Refining a minibinder against a core-binding domain protein

The target is a core-binding (CB) domain-containing protein from Actinomycetes, and the sequence used here may be one domain of it. The binder's site takes in an exposed strand edge, a neighbouring loop with acidic and hydrophobic side chains, and several basic residues nearby.

The target sequence is: MRAFPVDLPSGQRYWTVIDDDLCVVPVADQWLRFLRFGRSRAELTTKSHANGAALYFRWCLATGRNWTEAARDLGLFMVWLKYTPSRPVNGSTAVVFGPGAKPVRGERRINAILTAVRGLLSHAVSVGAAPGSVLGQI

The starting minibinder, 81 residues long, is: SLAERLLRRLRRKYRLVKRKPKGAGEGEVEYVAYDADGNLVAKLTIRARSPDDDDDDDDDGEDVSLSPDLPDDVPAVLSLL

Predicted complex (target, then binder):
């Protein structure tokens, strides 16, 4: 899962999310296009939101969670964000992470990611891609 | 790398021509994708990532972008991937 830039023929850029098979994640793509073009949000704001969404889906995959049901566990996502680097350091996955280690992300970055994820999940509910109960969990 | 995976997928479906974009700096390269009829369908731009980009949690040392040759009102990325 990662954010990915698309340059349209108009010269405008938007950011989407692609999975590990290089397929666009539909709910994220719909939300990010809505933010960029429907709400006229700045490109760099939508880039930040795309990165936050990509981390959420990556957490869901790494932990075996369905992304609509994972909303109840956002506290665990915050811990994962604090201690899980985006890429393996030196190609190794043997490095121990968790409480007592140095955080890999600061509180401001984590809060920005959570804001992005709440926006994604709210959008998903509004378009019928997620159940309304998700709104009470975020 | 993401660039190698995207090139591999695009090569399965399209004919790729490597070129240097007009006004490009060193380390920037462009692949132009053509369909079987010779129509341009997309461009893939690859360049070295800036080392001071603090917001990028997916840094692999390269910036990769796709430029579909479809109208603005079409979700062009979905049609290429």
């Amino acid at each position: 899962m990662r954010a990915f830039p698309v340059d349209l023929p108009s010269g405008q850029r938007y950011w989407t999310v692609i999975d590990d098979d290089l397929c666009v994640v539909p709910v994220a793509d719909q939300w990010l296009r809505f933010l960029r073009f429907g709400r006229s949000r700045a490109e760099l704001t939508t880039k930040s939101h795309a990165n936050g969404a990509a981390l959420y889906f990556r957490w869901c995959l790494a932990t075996g969670r369905n992304w609509t049901e994972a909303a109840r566990d956002l506290g665990l996502f915050m811990v994962w964000l604090k201690y899980t680097p985006s890429r393996p350091v030196n190609g190794s996955t043997a490095v121990v992470f968790g409480p007592g280690a140095k955080p890999v992300r600061g509180e401001r970055r984590i809060n920005a990611i959570l804001t992005a994820v709440r926006g994604l999940l709210s959008h998903a509910v509004s378009v019928g891609a997620a159940p309304g109960s998700v709104l009470g969990q975020i | 790398s993401l660039a190698e995976r995207l090139l591999r997928r695009l090569r399965r479906k399209y004919r790729l021509v490597k070129r240097k974009p007009k006004g490009a700096g060193e380390g920037e390269v462009e692949y132009v994708a053509y369909d079987a009829d010779g129509n341009l369908v997309a461009k893939l731009t690859i360049r070295a990532r800036s080392p001071d980009d603090d917001d990028d949690d997916d840094d692999d040392g390269e910036d990769v972008s796709l430029s579909p040759d479809l109208p603005d009102d079409v979700p062009a990325v979905l049609s290429l991937l």

At the start, binder Leu66 pairs its backbone with target Pro5 and Asp7. The binder's first helix rests against target Phe4 and Leu22, and its aspartate-rich loop faces the basic residues. All structures and all changes in binding described here are computed, not measured. Each mutant is made from, and compared with, the best design so far, called the template.

If Leu78Val were the only difference from the template, would binding remain the same? Yes, it is predicted to stay about the same, so the template is unchanged. In the binder's second helix, either side chain rests against target Val24, which suggests that a shorter hydrophobic group is enough for this contact.

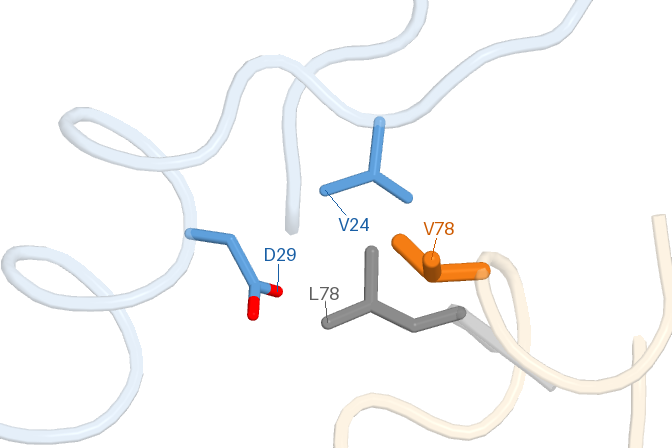
Leu78Val is shown with the old side chain in gray, the new one in orange, and target Val24 and Asp29 in blue. Dashes in these pictures mark polar contacts in a single prediction; some don't hold up in repeat predictions, and the text doesn't count them.

Is it true that Arg5Ala/Ser67Asp binds more poorly than the template? Yes, predicted binding is weaker. Arg5, in the binder's first helix, hydrogen-bonds to the backbone of target Asp20 and lies against Leu22. Alanine cannot supply that bond, while aspartate at binder strand position 67 may repel target Asp7. The mutant cannot be placed reliably, so both explanations are inferences.

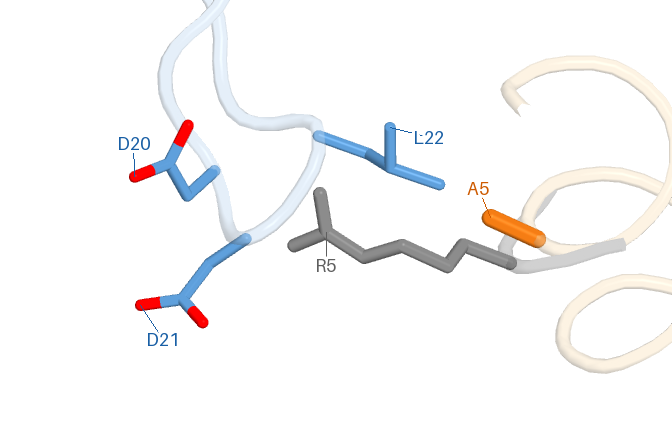
Arg5Ala is shown with target Asp20, Asp21 and Leu22.

Does Arg9Tyr/Asp53Lys improve complementarity at the interface? No, modelled binding worsens. In the template, helix residue Arg9 hydrogen-bonds to the backbone of target Asp21, and loop residue Asp53 forms a salt bridge with target Lys47. Tyrosine may lose the first interaction and lysine would make the second repulsive, but there is no trustworthy model of this complex to check.

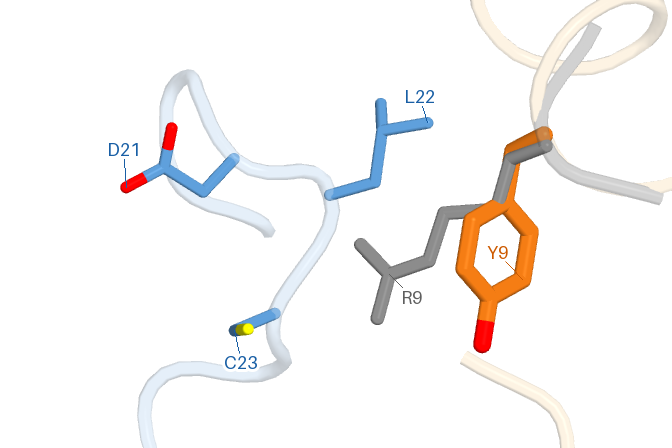
Arg9Tyr is shown with target Asp21, Leu22 and Cys23.

Would binding stay the same with Asp69Ser/Pro75Ala? No, it is predicted to increase greatly, and this mutant becomes the template. Binder loop position 69 only grazes target Pro9, before and after. In the second helix, Pro75 hardly reaches target Arg33, whereas Ala75 settles against target Val24.

Between them, binder Pro71 now meets target Pro9 and hydrogen-bonds through its backbone to Arg33, which also gains a salt bridge from binder Asp72. Binder Asp53, Leu78 and Leu81 lose their contacts. The segment seems to reseat itself, though neither substitution can be credited alone.

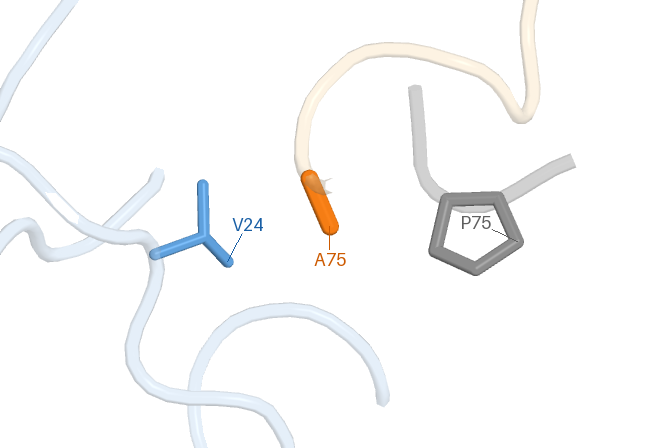
Pro75Ala is shown with target Val24, with the old binder laid onto the new pose.

Is Asp57Ser/Leu66Met a weaker binder than the template? Yes, it is predicted to be far weaker. Serine in the binder's acidic loop trades salt bridges with target Arg105 and Arg109, and contact with Ser86, for a backbone hydrogen bond to Arg87. Met66 keeps leucine's strand pairing and its contact with target Phe4, but binder Leu80 leaves target Cys23. Either the lost charge or the more flexible side chain could be responsible.

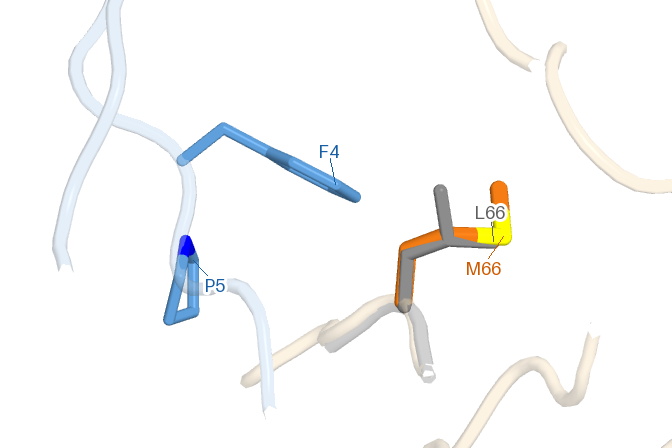
Leu66Met is shown with target Phe4 and Pro5.

Does Asp59Ser/Leu66Phe make a better fit? No, computed binding falls sharply. Binder loop position 59 loses its backbone hydrogen bond to target Arg87. Phe66 retains leucine's contacts, yet binder Asp72 and Leu80 part from target Arg33 and Cys23. The bulkier ring may shift how the binder sits.

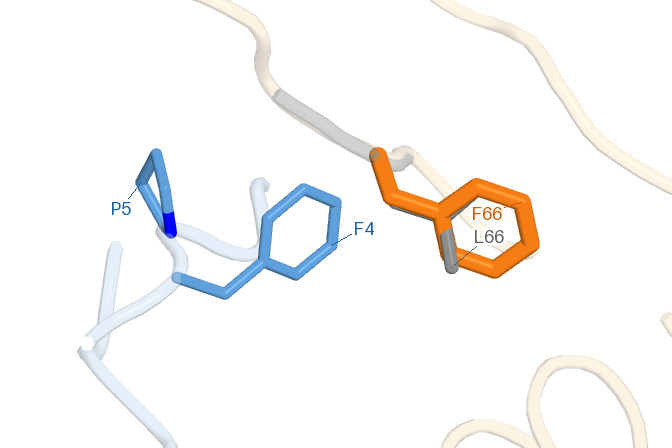
Leu66Phe is shown with target Phe4 and Pro5.

If Leu66Met/Ser79Arg were the only difference, would binding hold steady? No, it is expected to drop a long way. Met66 again preserves the strand contacts, while binder loop position 79 loses its faint touch on target Cys23, and neighbouring Leu80 lets go too. Three large losses now share a replaced Leu66, suggesting that leucine's shape matters, although each includes a second substitution.

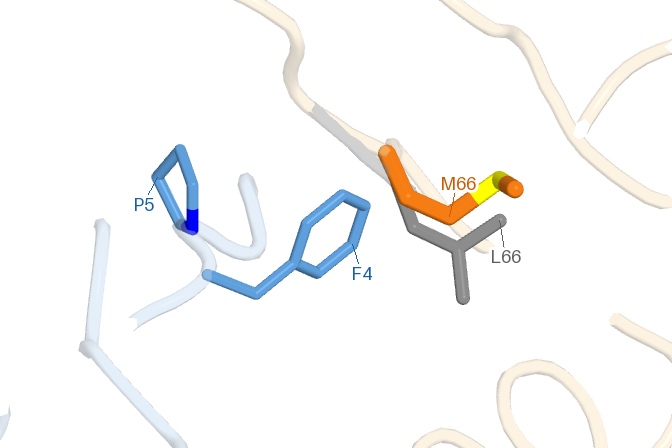
Leu66Met is shown beside target Phe4 and Pro5.

Would a colleague be right to think that Arg9Lys binds more poorly? No, it is predicted to bind more strongly, and it becomes the template. Lysine keeps arginine's hydrogen bond to the backbone of target Asp21, adds one to the backbone of Leu22, and lies against that leucine. The charge is unchanged, so the gain probably reflects how the smaller tip fits this target loop.

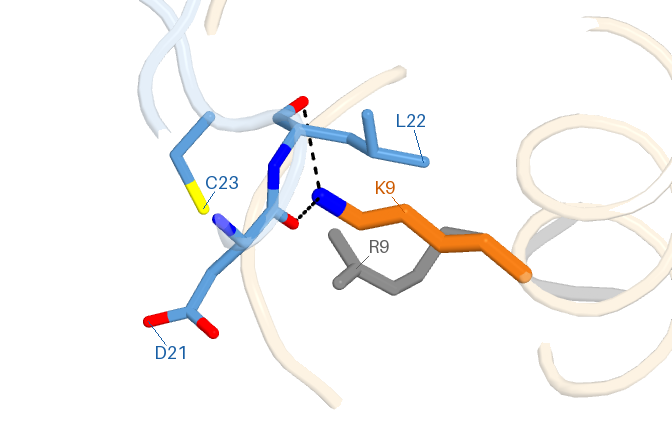
Arg9Lys is shown with target Asp21, Leu22 and Cys23.

Does Asp55Ala/Leu70Pro improve complementarity? No, modelled binding is much worse. Both positions lie in binder loops. Ala55 brushes target Ser86 where aspartate had no stable partner, and Pro70 loses leucine's slight contact with target Pro9. These small changes do not explain the loss, though proline may constrain the backbone unfavorably.

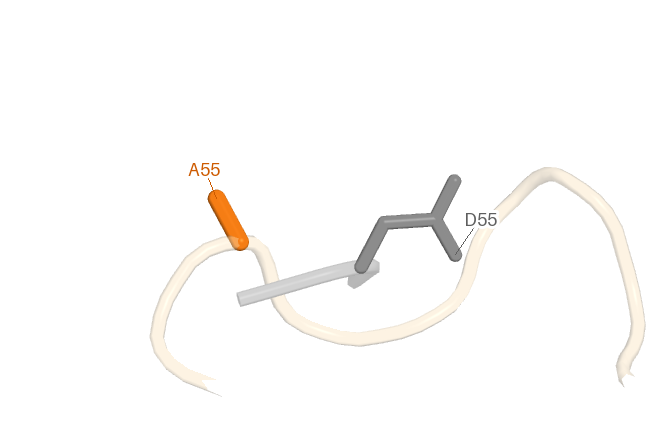
Asp55Ala is shown with no target residue close enough to draw.

Would Ser67Arg/Ser79Asn leave binding as it is? No, the prediction is a decrease. Both binder serines make only glancing contact. Arg67 lies against target Asp7 and bonds to the backbone of Pro9, while Asn79 meets target Cys23 and Val24 and bonds to the latter's backbone. However, binder Leu80 loses Cys23, and the new polar contacts may not repay the cost of shedding water.

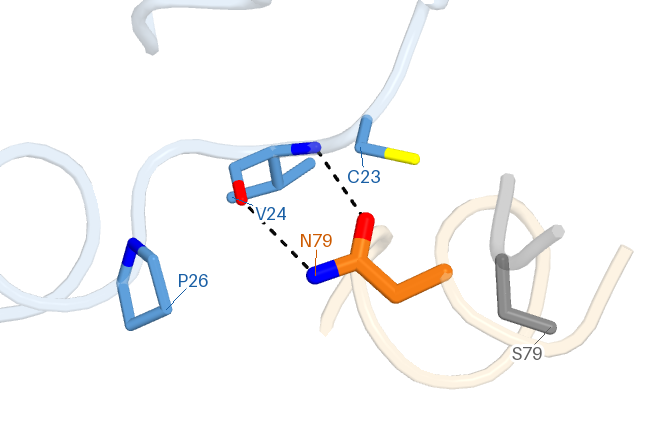
Ser79Asn is shown with target Cys23, Val24 and Pro26.

Is it true that Asp63Phe/Pro68Val weakens binding? No, predicted binding is stronger, and both substitutions join the template. In the binder's pairing strand, Asp63 has no lasting partner, whereas Phe63 nestles against target Pro5, Arg13 and Trp15, all good surfaces for an aromatic ring. Val68 gives up proline's contact with target Val6 but pairs backbones with Asp7, plausibly using the amide hydrogen that proline lacks. Together they appear to outweigh the bonds lost by binder Ser65 and Asp72.

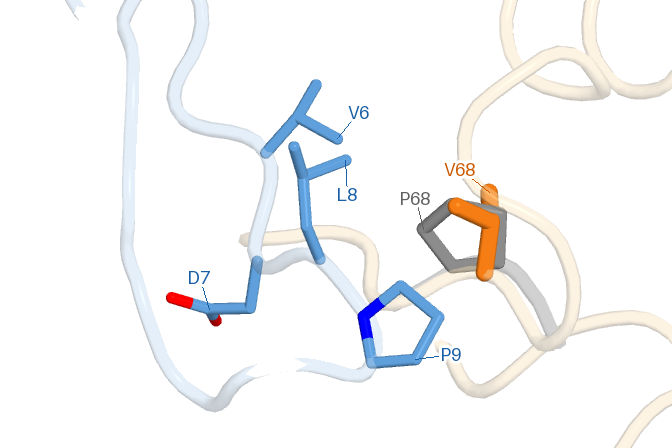
Pro68Val is shown with target Val6, Asp7, Leu8 and Pro9.

Does Leu70Pro/Ser79Asn suit the interface better? No, computed binding worsens. Binder Pro70 makes firmer contact with target Pro9 than leucine does, and Asn79 again engages target Cys23 and Val24. But binder Pro71 loses both Pro9 and its hydrogen bond to target Arg33, which may cost more than the additions provide.

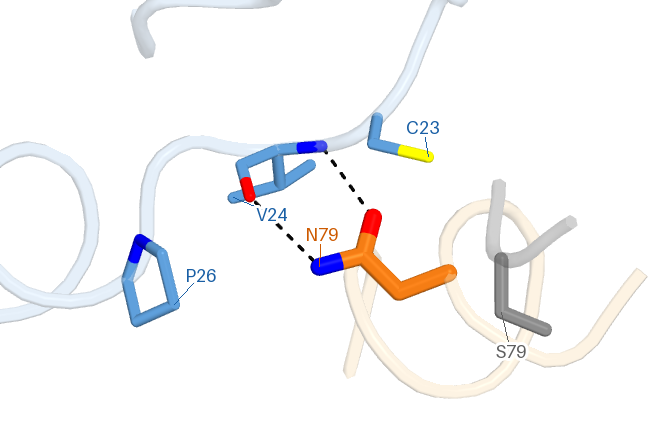
Ser79Asn is shown beside target Cys23, Val24 and Pro26.

With only Ala33Ile/Asp73Thr changed, would binding remain the same? No, it is predicted to decrease. These positions, in the binder's second strand and second helix, have no persistent target contact before or after. Binder Pro71 loses its hydrogen bond to target Arg33, so the effect may travel through the binder's own fold.

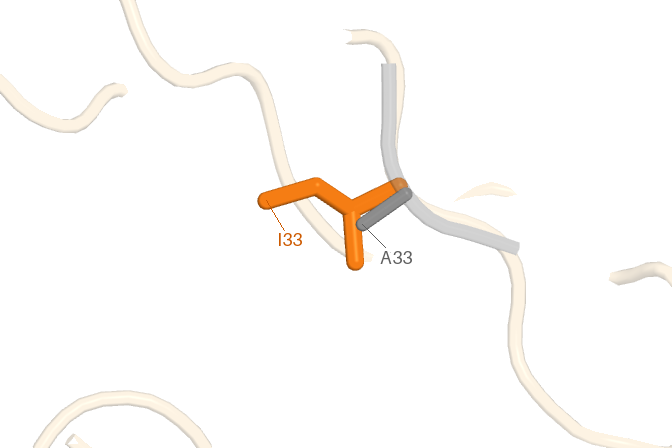
Ala33Ile is shown with no target residue near enough to draw.

Does Asp54Ala/Asp57Ala bind more poorly than the template? No, predicted binding is comparable, and the template stays. Binder position 54 skims target Lys47 either way. Ala57 gives up the salt bridge that aspartate now makes with target Arg58, and binder Asp58 loses its backbone bond to target Arg87. These loop contacts seem to contribute little, perhaps because they are mobile and exposed to water.

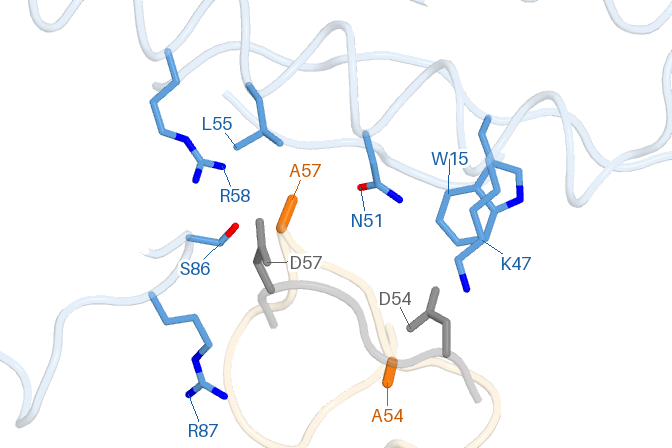
Asp54Ala/Asp57Ala is shown with target residues including Lys47, Asn51, Arg58, Ser86 and Arg87.

Does Leu6Glu/Asp57Gln improve the match with the target? No, modelled binding is far worse, and no reliable bound structure emerges. Leu6, in the binder's first helix, normally sits against target Phe4 and Leu22. Since binder Asp57 has just proved dispensable, putting a charge into this hydrophobic patch is the likelier cause.

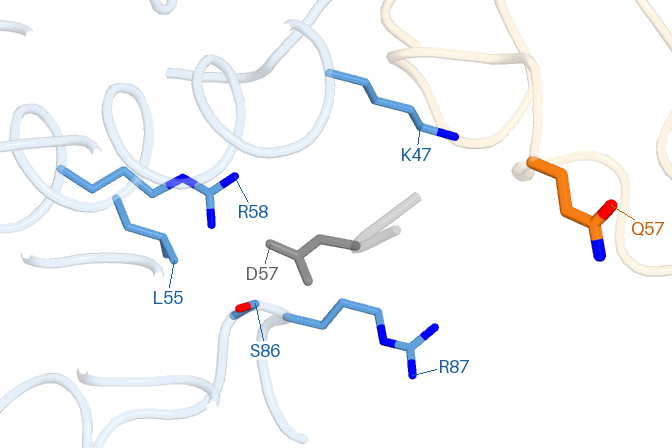
Asp57Gln is shown with target Lys47, Leu55, Arg58, Ser86 and Arg87, with the mutant laid onto the template's pose.

Would binding be unchanged by Lys9Arg/Phe63Asn? No, it is expected to fall steeply. Binder Arg9 still touches target Leu22 but lacks lysine's bond to its backbone, and Asn63 loses the ring's contacts with target Pro5, Arg13 and Trp15. Both substitutions probably contribute.

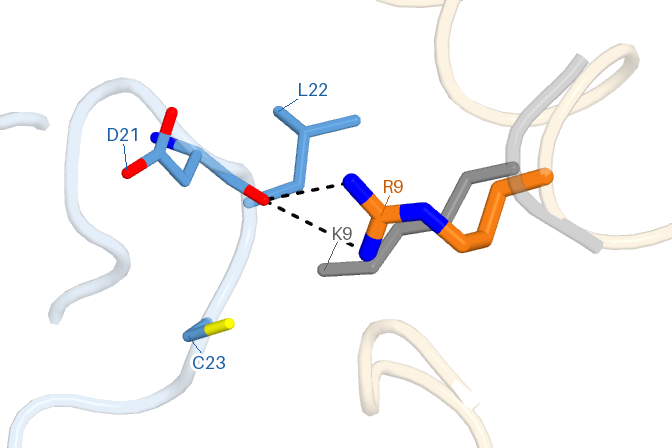
Lys9Arg is shown with target Asp21, Leu22 and Cys23.

The best design carries Arg9Lys/Asp63Phe/Pro68Val/Asp69Ser/Pro75Ala. It is predicted to bind far better than the starting design, and its interface is modelled with confidence.

Its sequence is: SLAERLLRKLRRKYRLVKRKPKGAGEGEVEYVAYDADGNLVAKLTIRARSPDDDDDDDDDGEFVSLSVSLPDDVAAVLSLL

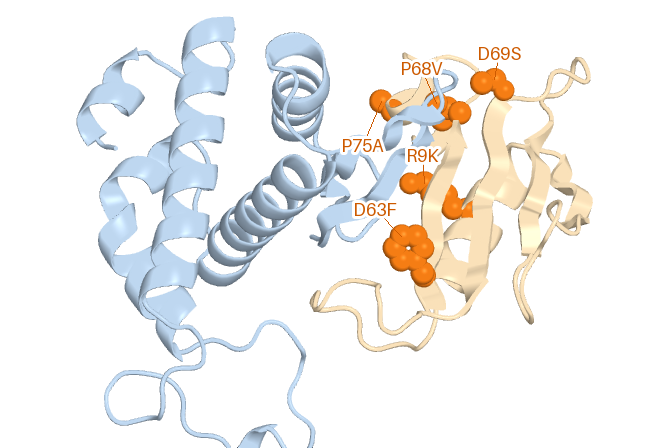
The final complex is shown with the target in pale blue, the binder in pale orange, and side chains that differ from the start as orange spheres.

The predictions favor a binder strand that pairs with target Pro5 and Asp7, with an aromatic ring at binder position 63, leucine at 66 and a residue capable of backbone pairing, such as valine, at 68. In the first helix, they favor hydrophobic Leu6 against target Phe4 and Leu22, with Arg5 and Lys9 reaching the backbone of target residues 20 to 22. Only lysine's benefit is seen in isolation. Further along, they favor the small pair Ser69 and Ala75, with binder Pro71 seated against target Pro9 and Arg33, and binder Leu80 against target Cys23.

Mutants that replace binder Leu66, put a charge at position 6, or bring proline to 70 or asparagine to 79 all fare worse in the predictions, though always alongside another substitution. Overall, the models reward backbone pairing and well-fitted hydrophobic side chains more than salt bridges from the acidic loop.